# Reshaping a minibinder's interface with a Helicobacter acetyltransferase

The starting design is a 76-residue minibinder that lays its first and third helices against UDP-4-amino-4,6-dideoxy-N-acetyl-beta-L-altrosamine N-acetyltransferase from Helicobacter.

Target sequence: MKKNYSYKNIQAIDFTNLNDGEKLLVLEFRNHPNTALWMYSTFISLKTHLQFIEDLKNSPNHRYFLFKEEGVYLGVGSITKINFFHKHGYLGIYKNPFLKNGGETILKALEFIAFEEFQLHSLHLEVMENNFKAIAFYEKNHYELEGRLKGFISKDKEFIDVLLYYKDKKGYNDQSLLKL

Starting binder: MSSFDDDDEDDDLLILILEALMFAMIKAFRNGNGEEGIKAVLELAEKVDPEIKRWLEQFYEALKYIYENADDDDDD

Backbone model:
Amino acid sequence: MKKNYSYKNIQAIDFTNLNDGEKLLVLEFRNHPNTALWMYSTFISLKTHLQFIEDLKNSPNHRYFLFKEEGVYLGVGSITKINFFHKHGYLGIYKNPFLKNGGETILKALEFIAFEEFQLHSLHLEVMENNFKAIAFYEKNHYELEGRLKGFISKDKEFIDVLLYYKDKKGYNDQSLLKL
Amino acid sequence: MSSFDDDDEDDDLLILILEALMFAMIKAFRNGNGEEGIKAVLELAEKVDPEIKRWLEQFYEALKYIYENADDDDDD
Repeated sequence: MKKNYSYKNIQAIDFTNLNDGEKLLVLEFRNHPNTALWMYSTFISLKTHLQFIEDLKNSPNHRYFLFKEEGVYLGVGSITKINFFHKHGYLGIYKNPFLKNGGETILKALEFIAFEEFQLHSLHLEVMENNFKAIAFYEKNHYELEGRLKGFISKDKEFIDVLLYYKDKKGYNDQSLLKL
Repeated sequence: MSSFDDDDEDDDLLILILEALMFAMIKAFRNGNGEEGIKAVLELAEKVDPEIKRWLEQFYEALKYIYENADDDDDD
């Protein structure tokens, strides 16, 4: 499989091809308070981060990309837990916190990679029930609620639910036709 | 030292130093006198390990571009 991808004027740079400064940049995006609040783990050390990137070299079912549009770093998008036989994967996004926009651009490029380059049938994602901004974002982009993991995350001596959303190839194709 | 991936014990200290200097650079970059702070961080990095400086130089170049494309409201 290719490492890097292009979608329109957007470059998706595989984490295993990042230069040294870009490795630090994606860690800053990940650990920024606006991003880390919504992660299962709120802080990643540089050591853990560098080992994670090294481990990706031998993990073809976990793909992480830094997205760049005409020199602007948009953020990170991922397709993980890929099963090439059952043709599904899990979607993750954390955008550059210094940009007002960019999340939808990352999502469109990820969907192109998942449905057209990887030939997946479905994309799935997990979002904390109190992340209303992400819920609204995915619903606006035609992701459908498919389940709920009760009490899945322990946070501040409370347990919160995780919502499960998905989009399949039909939904992706229908959305592409509407834009034509 | 040529790679942070080859020797865990020696690399652990250098990685911690790189992490600390990375945070110092982020803070200096956001301050009004950031160029002097960034120069100081890079000079210290070179005294510790020239590879740490190289990592931070590339990181600084990425930070500059992000700042130029950030929201225009002043977060001084």

On the binder's first helix, Asp12 forms a salt bridge with target Lys47, while Ile15, Leu18 and Glu19 gather around target Leu46. On the third helix, Arg54 pairs with target Asp20, and Trp55 and Phe59 lie against target Leu24. The loop that follows reaches target Phe29 and Phe98.

All structures and binding outcomes here come from prediction, not measurement. Each candidate makes one or more swaps in the parent, the best design so far. Residues belong to the binder unless marked as the target's.

## Candidate 1

Trying Ile15 to Tyr, Glu19 to Asp and Trp55 to Asp makes predicted binding drop sharply.

In the parent, Ile15 touches target Leu46 and Lys47, Glu19 hydrogen-bonds to that leucine's backbone, and Trp55 nestles among target Asp20, Lys23, Leu24 and Leu50. The candidate cannot be placed reliably on the target. Losing the broad ring and putting a negative charge near target Asp20 are plausible causes, though the other swaps may contribute. The parent stays.

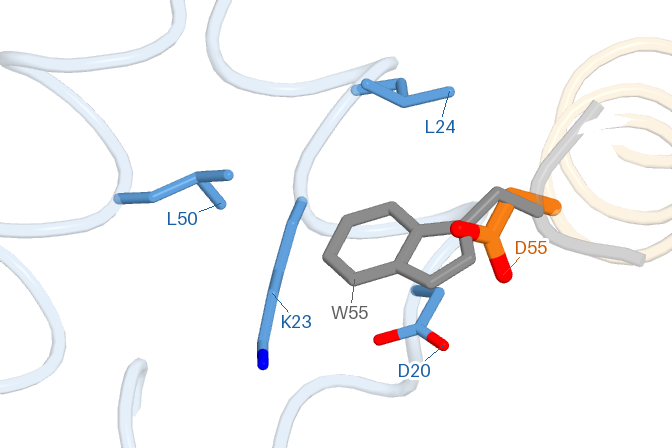
Trp55 to Asp beside target Asp20, Lys23, Leu24 and Leu50, with the old side chain gray, the new one orange and target residues blue. In every panel, a dashed line is a polar contact in that particular model; only those that persist from model to model count as bonds in the text.

## Candidate 2

Judged against the parent, Gln58 to Asn confers improved predicted binding.

Gln58, on the third helix, hydrogen-bonds to the backbone of target Asp20 and Gly21. Asparagine carries the same amide on a shorter arm and only grazes target Asn19, Asp20 and Gly21. These lighter contacts do not explain the gain. The swap is carried forward.

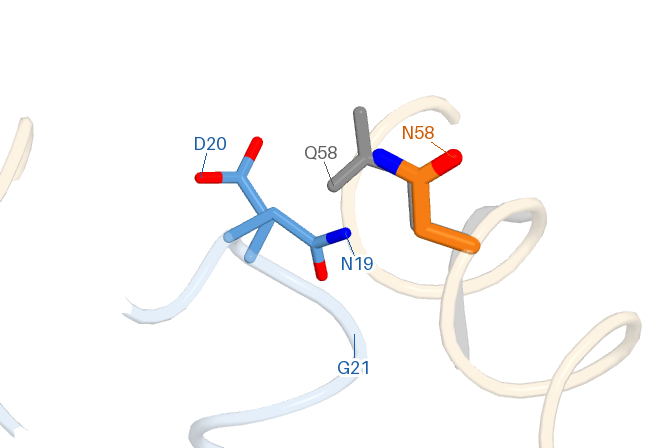
Gln58 to Asn beside target Asn19, Asp20 and Gly21.

## Candidate 3

Consider Trp55 to Met, Phe59 to Ile and Tyr65 to Phe. Relative to the parent, modelled affinity is greatly lowered.

No dependable pose emerges. In the parent, Trp55 and Phe59 share target Leu24, with Phe59 also covering target Leu25, while Tyr65 merely brushes target Gly71. Methionine and isoleucine remain hydrophobic but may cover the leucines less well than broad rings do. None of the swaps is kept.

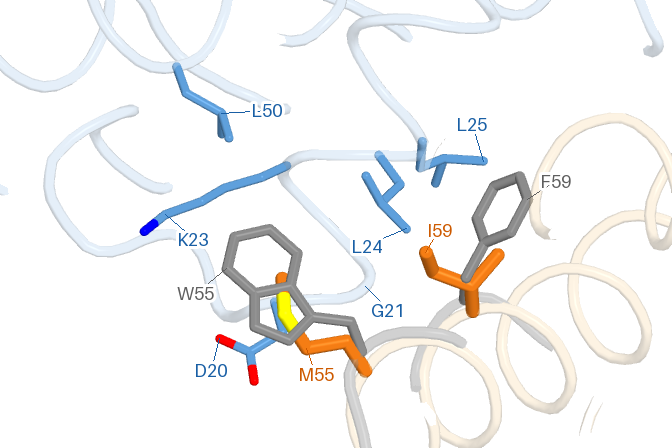
Trp55 to Met and Phe59 to Ile, laid onto the parent's pose near target Asp20, Leu24, Leu25 and Leu50.

## Candidate 4

With Ile26 to Val, Ile66 to Val and Asp73 to Glu, binding rises substantially, per the model.

Val26 keeps the first helix's contact with target Glu28. In the loop, Val66 retains target Phe29 and Phe98 and adds target Leu25, while Glu73 makes a faint new contact with target Lys100. Elsewhere, Arg30 gains a salt bridge to target Glu28, and Asp71 gains a backbone hydrogen bond to target Phe98 and contact with target Leu99. Ala62 loses touch with target Tyr73.

The smaller valines may let the binder settle more snugly, but no single swap can be credited. This becomes the parent.

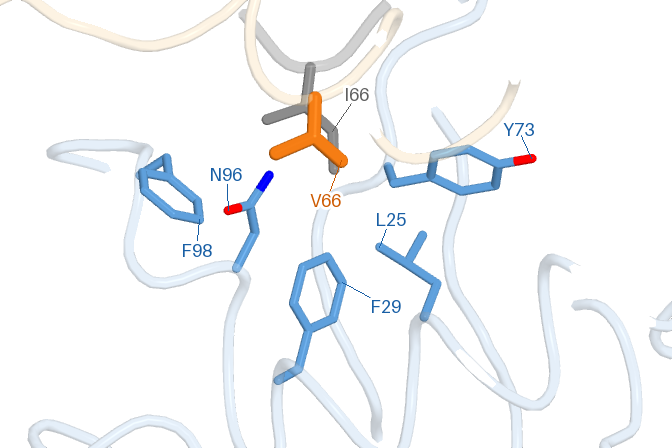
Ile66 to Val among target Leu25, Phe29, Tyr73, Asn96 and Phe98.

## Candidate 5

Against the parent, Trp55 to Leu, Asp75 to Asn and Asp76 to Asn confer greatly diminished predicted binding.

Leu55 still meets target Asp20 but loses the hydrogen bond to it, along with the contacts to target Lys23, Leu24 and Leu50. Positions 75 and 76 have no lasting partner before or after. Glu73 gains a salt bridge to target Lys100, while Glu51 approaches the like-charged target Asp20. Lost packing and repulsion probably outweigh the new bridge, and the parent stands.

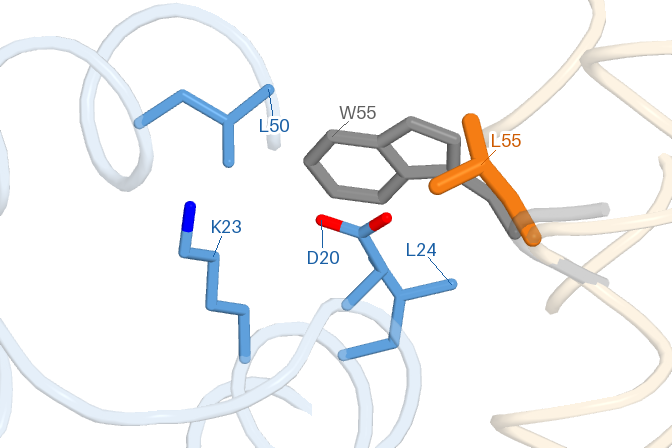
Trp55 to Leu beside target Asp20, Lys23, Leu24 and Leu50.

## Candidate 6

Consider Met22 to Ala, Phe23 to Ile and Asp76 to Phe. Expected affinity is neither clearly raised nor lowered.

The first helix gives up Met22's contacts with target Leu24, Leu27 and Glu28, and Phe23's with target Phe43. In the tail, Phe76 now leans on target Lys100. Either the lost packing matters little or the new contact offsets it. The parent is retained.

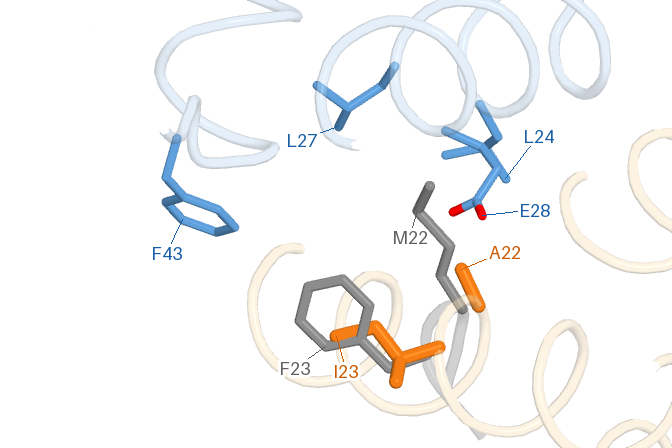
Met22 to Ala and Phe23 to Ile near target Leu24, Leu27, Glu28 and Phe43.

## Candidate 7

On trying Ile15 to Leu, Phe23 to Lys and Asp74 to Ala, computed binding holds about steady.

Leu15 keeps target Lys47 but loses target Leu46, and Lys23 lets go of target Phe43. Where Asp74 only skims target Lys100, the nonpolar Ala74 rests against target Phe98 and Leu99, and Glu73 forms a salt bridge with that lysine. Gains in the tail may balance losses in the helix. Nothing carries forward.

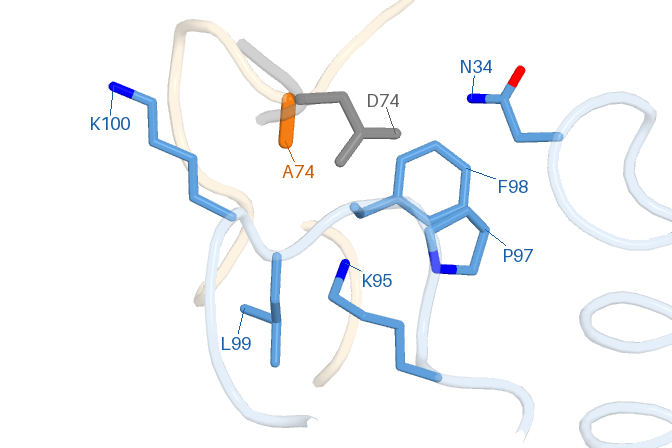
Asp74 to Ala near target Phe98, Leu99 and Lys100.

## Candidate 8

Judged against the parent, Tyr65 to Gln, Asn69 to Pro and Asp75 to Asn confer improved modelled binding.

At the end of the third helix, Tyr65 hardly reaches target Gly71. Gln65 instead hydrogen-bonds to target Lys68, lies against target Tyr73 and pairs backbone to backbone with it, a natural way to engage a strand. Pro69 loosens the contact with target Val72, and position 75 remains free.

Val66 gains a backbone hydrogen bond to target Asn96, Arg30 trades its salt bridge for contact with target Phe98, and Asp71 releases target Phe98 and Leu99. The strand contacts may drive the gain, though no swap is tested alone. All three enter the parent.

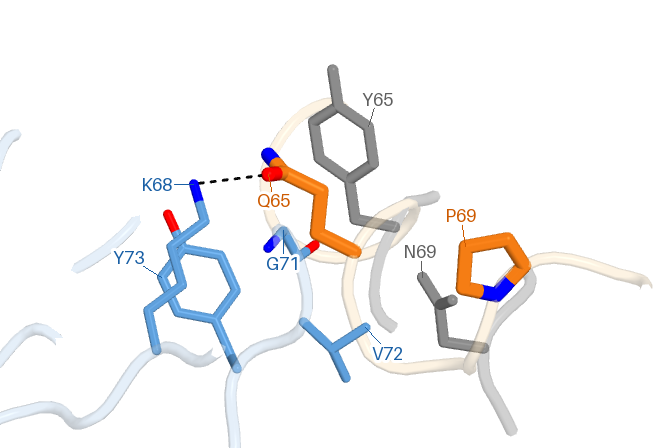
Tyr65 to Gln and Asn69 to Pro beside target Lys68, Gly71, Val72 and Tyr73.

## Candidate 9

Consider Asn58 to Leu, Gln65 to Ser and Val66 to Ser. Predicted affinity is essentially unchanged.

Position 58 stays at the fringe. Ser65 preserves the pairing with target Tyr73 and hydrogen-bonds to the backbone of target Gly71 in place of target Lys68. Ser66 loses target Leu25 and Phe98 but keeps target Phe29 and the backbone bond to target Asn96. Glu51 also nears the like-charged target Asp20. The surviving backbone bonds may explain why serines are tolerated. The parent stays.

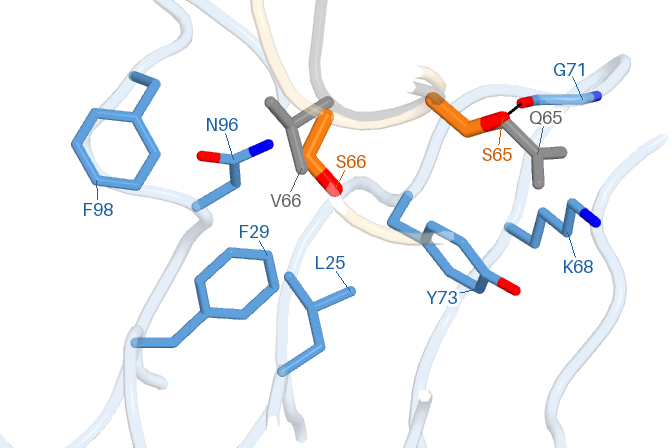
Val66 to Ser and Gln65 to Ser near target Phe29, Gly71, Tyr73 and Asn96.

## Candidate 10

Trying Asp6 to Gln leaves binding about level, per the model.

Asp6, in the opening loop, has no regular partner, whereas Gln6 makes a backbone hydrogen bond with target Lys47. A bond from a flexible loop may barely repay the cost of ordering it. The swap is not kept.

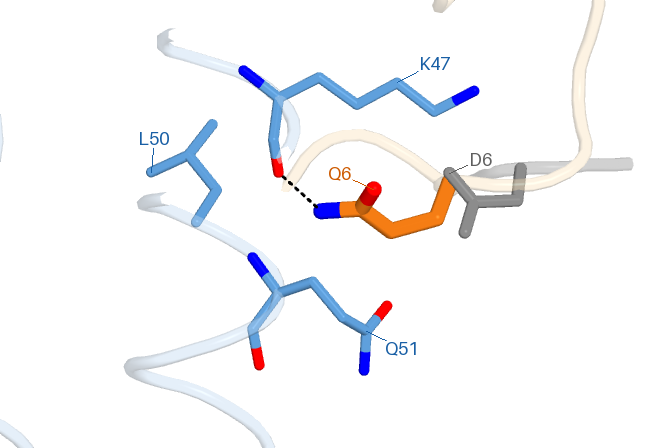
Asp6 to Gln near target Lys47, Leu50 and Gln51.

## Candidate 11

Compared with the parent, Phe4 to Leu, Tyr67 to Phe and Pro69 to Ala confer no real change in predicted binding.

Position 4 stays off the interface. Phe67 still meets target Phe98, suggesting the hydroxyl is dispensable, and Ala69 sits more fully on target Val72. Val66, Ala70 and Glu73 add packing with target Tyr73, Phe98 and Leu99, respectively, but Gln65 loses its hydrogen bonds and Arg30 leaves target Phe98. The exchange appears even, and the parent remains.

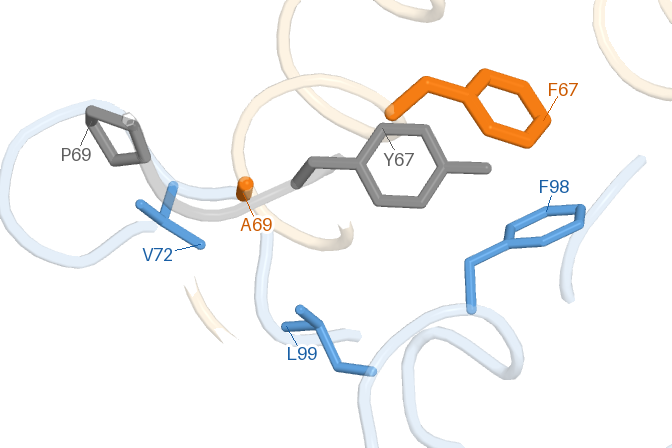
Tyr67 to Phe and Pro69 to Ala near target Val72, Phe98 and Leu99.

## Candidate 12

Consider Trp55 to Gln, Ala62 to Asp and Tyr67 to Lys. Computed affinity falls far below the parent's.

The candidate has no trustworthy pose. In the parent, Trp55 covers target Leu24 and Leu50, Ala62 meets target Leu25, and Tyr67 meets target Phe98. Polar or charged replacements probably suit these greasy surfaces poorly as a set, though each swap's share is unknown. All are discarded.

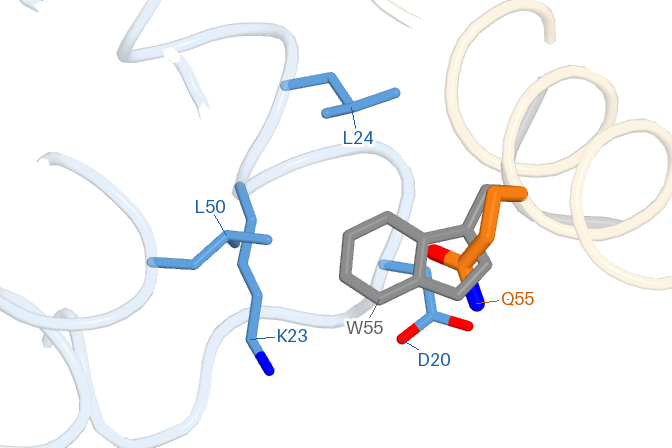
Trp55 to Gln, laid onto the parent's pose beside target Asp20, Lys23, Leu24 and Leu50.

## Candidate 13

With Phe4 to Leu, Glu43 to Lys and Pro69 to Ala, modelled binding holds roughly steady.

Leu4 just brushes target Leu50, and position 43, on the second helix, stays clear of the target. Ala69 again settles on target Val72, with added loop packing against target Phe98 and Leu99. Arg30 returns from target Phe98 to target Glu28. Gln65 again loses its hydrogen bonds, hinting that Pro69 helps position it. The parent is unchanged.

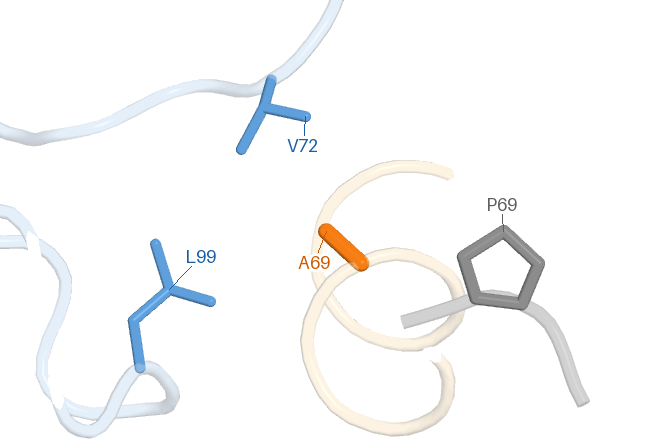
Pro69 to Ala near target Val72 and Leu99, with the parent laid onto the new pose.

## Candidate 14

Judged against the parent, Trp55 to Leu alone confers diminished predicted binding.

Leucine keeps only target Asp20, losing target Lys23, Leu24 and Leu50. This parent's Trp55 has no hydrogen bond to lose, so the isolated swap points to reach: leucine seems too small to span the patch. Tryptophan stays.

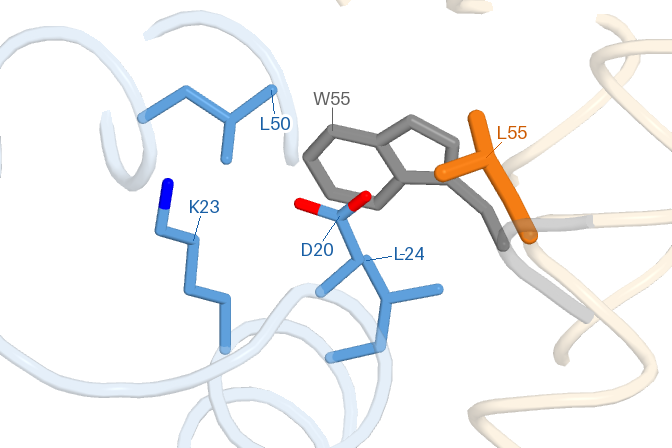
Trp55 to Leu against target Asp20, Lys23, Leu24 and Leu50.

## Candidate 15

Consider Asn58 to Ser, Ala62 to Val and Pro69 to Gln. Expected affinity is about the same as the parent's.

Ser58 closes on target Asp20 and hydrogen-bonds to the backbone of target Gly21. Val62 extends beyond target Leu25 to target Gly21 and Tyr73. Gln69 bonds to the backbone of target Gly71 and rests on target Val72, while Asp71 regains target Phe98 and Leu99. However, Arg30 leaves target Phe98 and Gln65's hydrogen bonds again vanish with the proline, perhaps cancelling these gains. The parent stands.

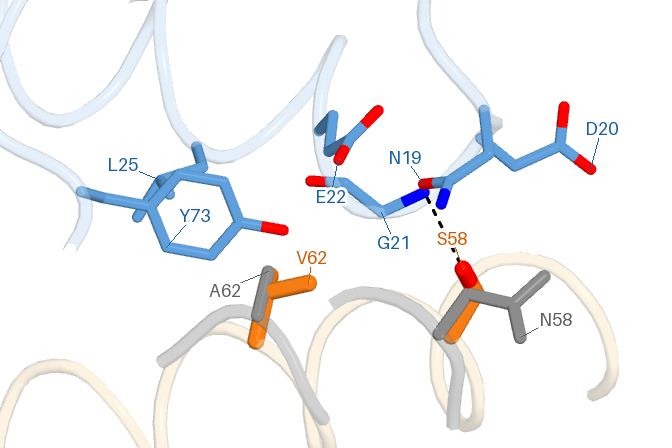
Ala62 to Val and Asn58 to Ser near target Asp20, Gly21, Leu25 and Tyr73.

## Candidate 16

Trying Arg30 to Pro, Trp55 to Leu and Gln65 to Pro sends predicted binding steeply down.

No reliable placement is found. Beyond shrinking Trp55, the swaps put prolines at helical positions that contact target Phe98, Lys68 and Tyr73 in the parent. Proline lacks a backbone amide hydrogen, so it could disturb both the helices and the pairing with target Tyr73. None is adopted.

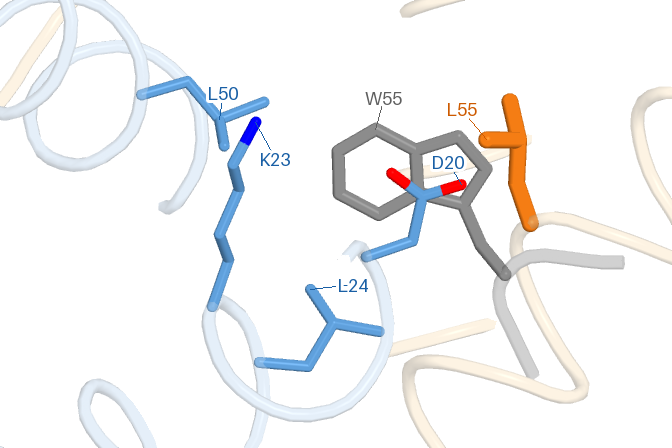
Trp55 to Leu, laid onto the parent's pose beside target Asp20, Lys23, Leu24 and Leu50.

## Candidate 17

Against the parent, Asp12 to Thr, Leu56 to Val and Tyr67 to Lys confer no appreciable change in computed binding.

Thr12 gives up the salt bridge with target Lys47, and Val56 loses a glancing contact with target Leu24, so neither seems essential. Lys67 still lies against target Phe98, probably through its hydrocarbon stem. That tolerance suggests candidate 12 suffers mainly from its other swaps. The parent is kept.

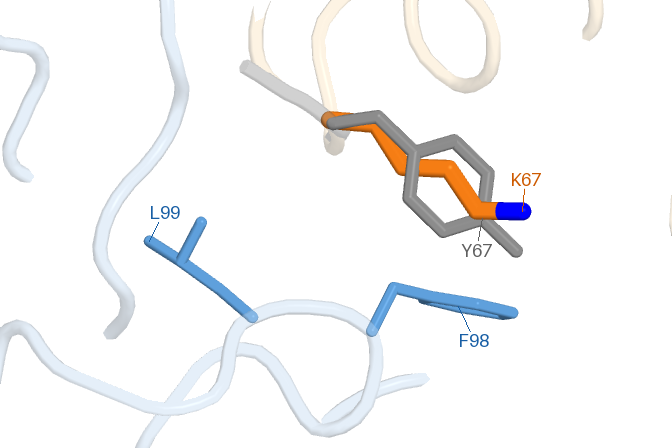
Tyr67 to Lys beside target Phe98 and Leu99.

## Candidate 18

Consider Asp6 to Glu, Trp55 to Tyr and Ala62 to Val. Relative to the parent, predicted affinity is lowered.

Position 6 remains unengaged, and Val62 again adds target Gly21 and Tyr73. Tyr55 holds target Asp20 and Leu24 but misses target Lys23 and Leu50. Since Val62 is tolerated in candidate 15, the smaller ring is the likelier cause. The parent stays.

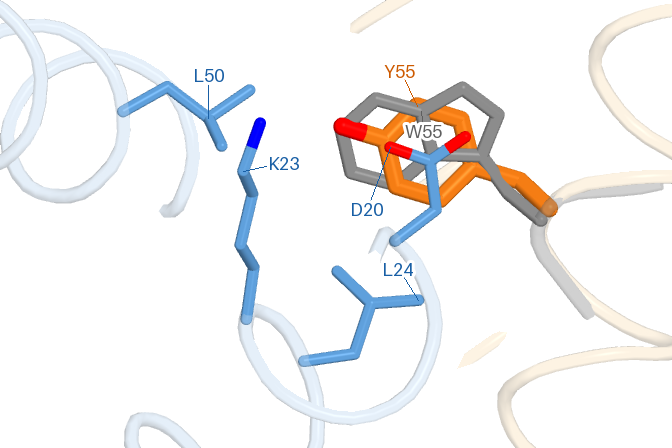
Trp55 to Tyr beside target Asp20, Lys23, Leu24 and Leu50.

## The resulting design

Candidate 8 is the best overall, with a confidently modelled interface and far better predicted binding than the start. It carries Ile26 to Val, Gln58 to Asn, Tyr65 to Gln, Ile66 to Val, Asn69 to Pro, Asp73 to Glu and Asp75 to Asn.

Final binder: MSSFDDDDEDDDLLILILEALMFAMVKAFRNGNGEEGIKAVLELAEKVDPEIKRWLENFYEALKQVYEPADDEDND

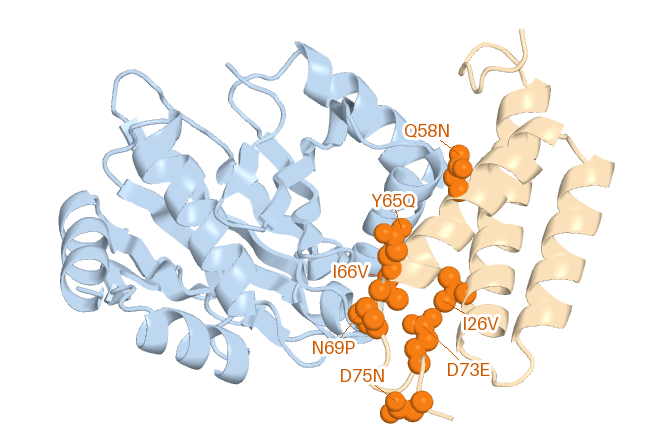
The whole final complex, with the target pale blue, the binder pale orange and side chains that differ from the start as orange spheres.

## What this target wants

Above all, the predictions favor tryptophan at binder position 55, spanning target Asp20, Lys23, Leu24 and Leu50. Every candidate replacing it fares worse, although only leucine is tested alone. Nearby, the best design keeps Arg54 paired with target Asp20 and the nonpolar Phe59 and Ala62 against target Leu25. At 58, asparagine is favored over glutamine.

Further along, the predictions favor Gln65 with Pro69 for engaging the strand at target Tyr73, and compact valines at 26 and 66, facing target Glu28 and the patch around target Phe29. These gains come in groups, and serines at 65 and 66 are tolerated with backbone bonds intact. The first helix covers target Leu46 and Lys47 but accepts several swaps, while extra contacts near the chain ends bring no clear benefit.

The predictions argue against any smaller side chain at 55. Less certainly, because they appear only alongside the loss of Trp55, they also discourage removing the ring at 59, adding a charge at 62 and placing prolines in the contacting helices.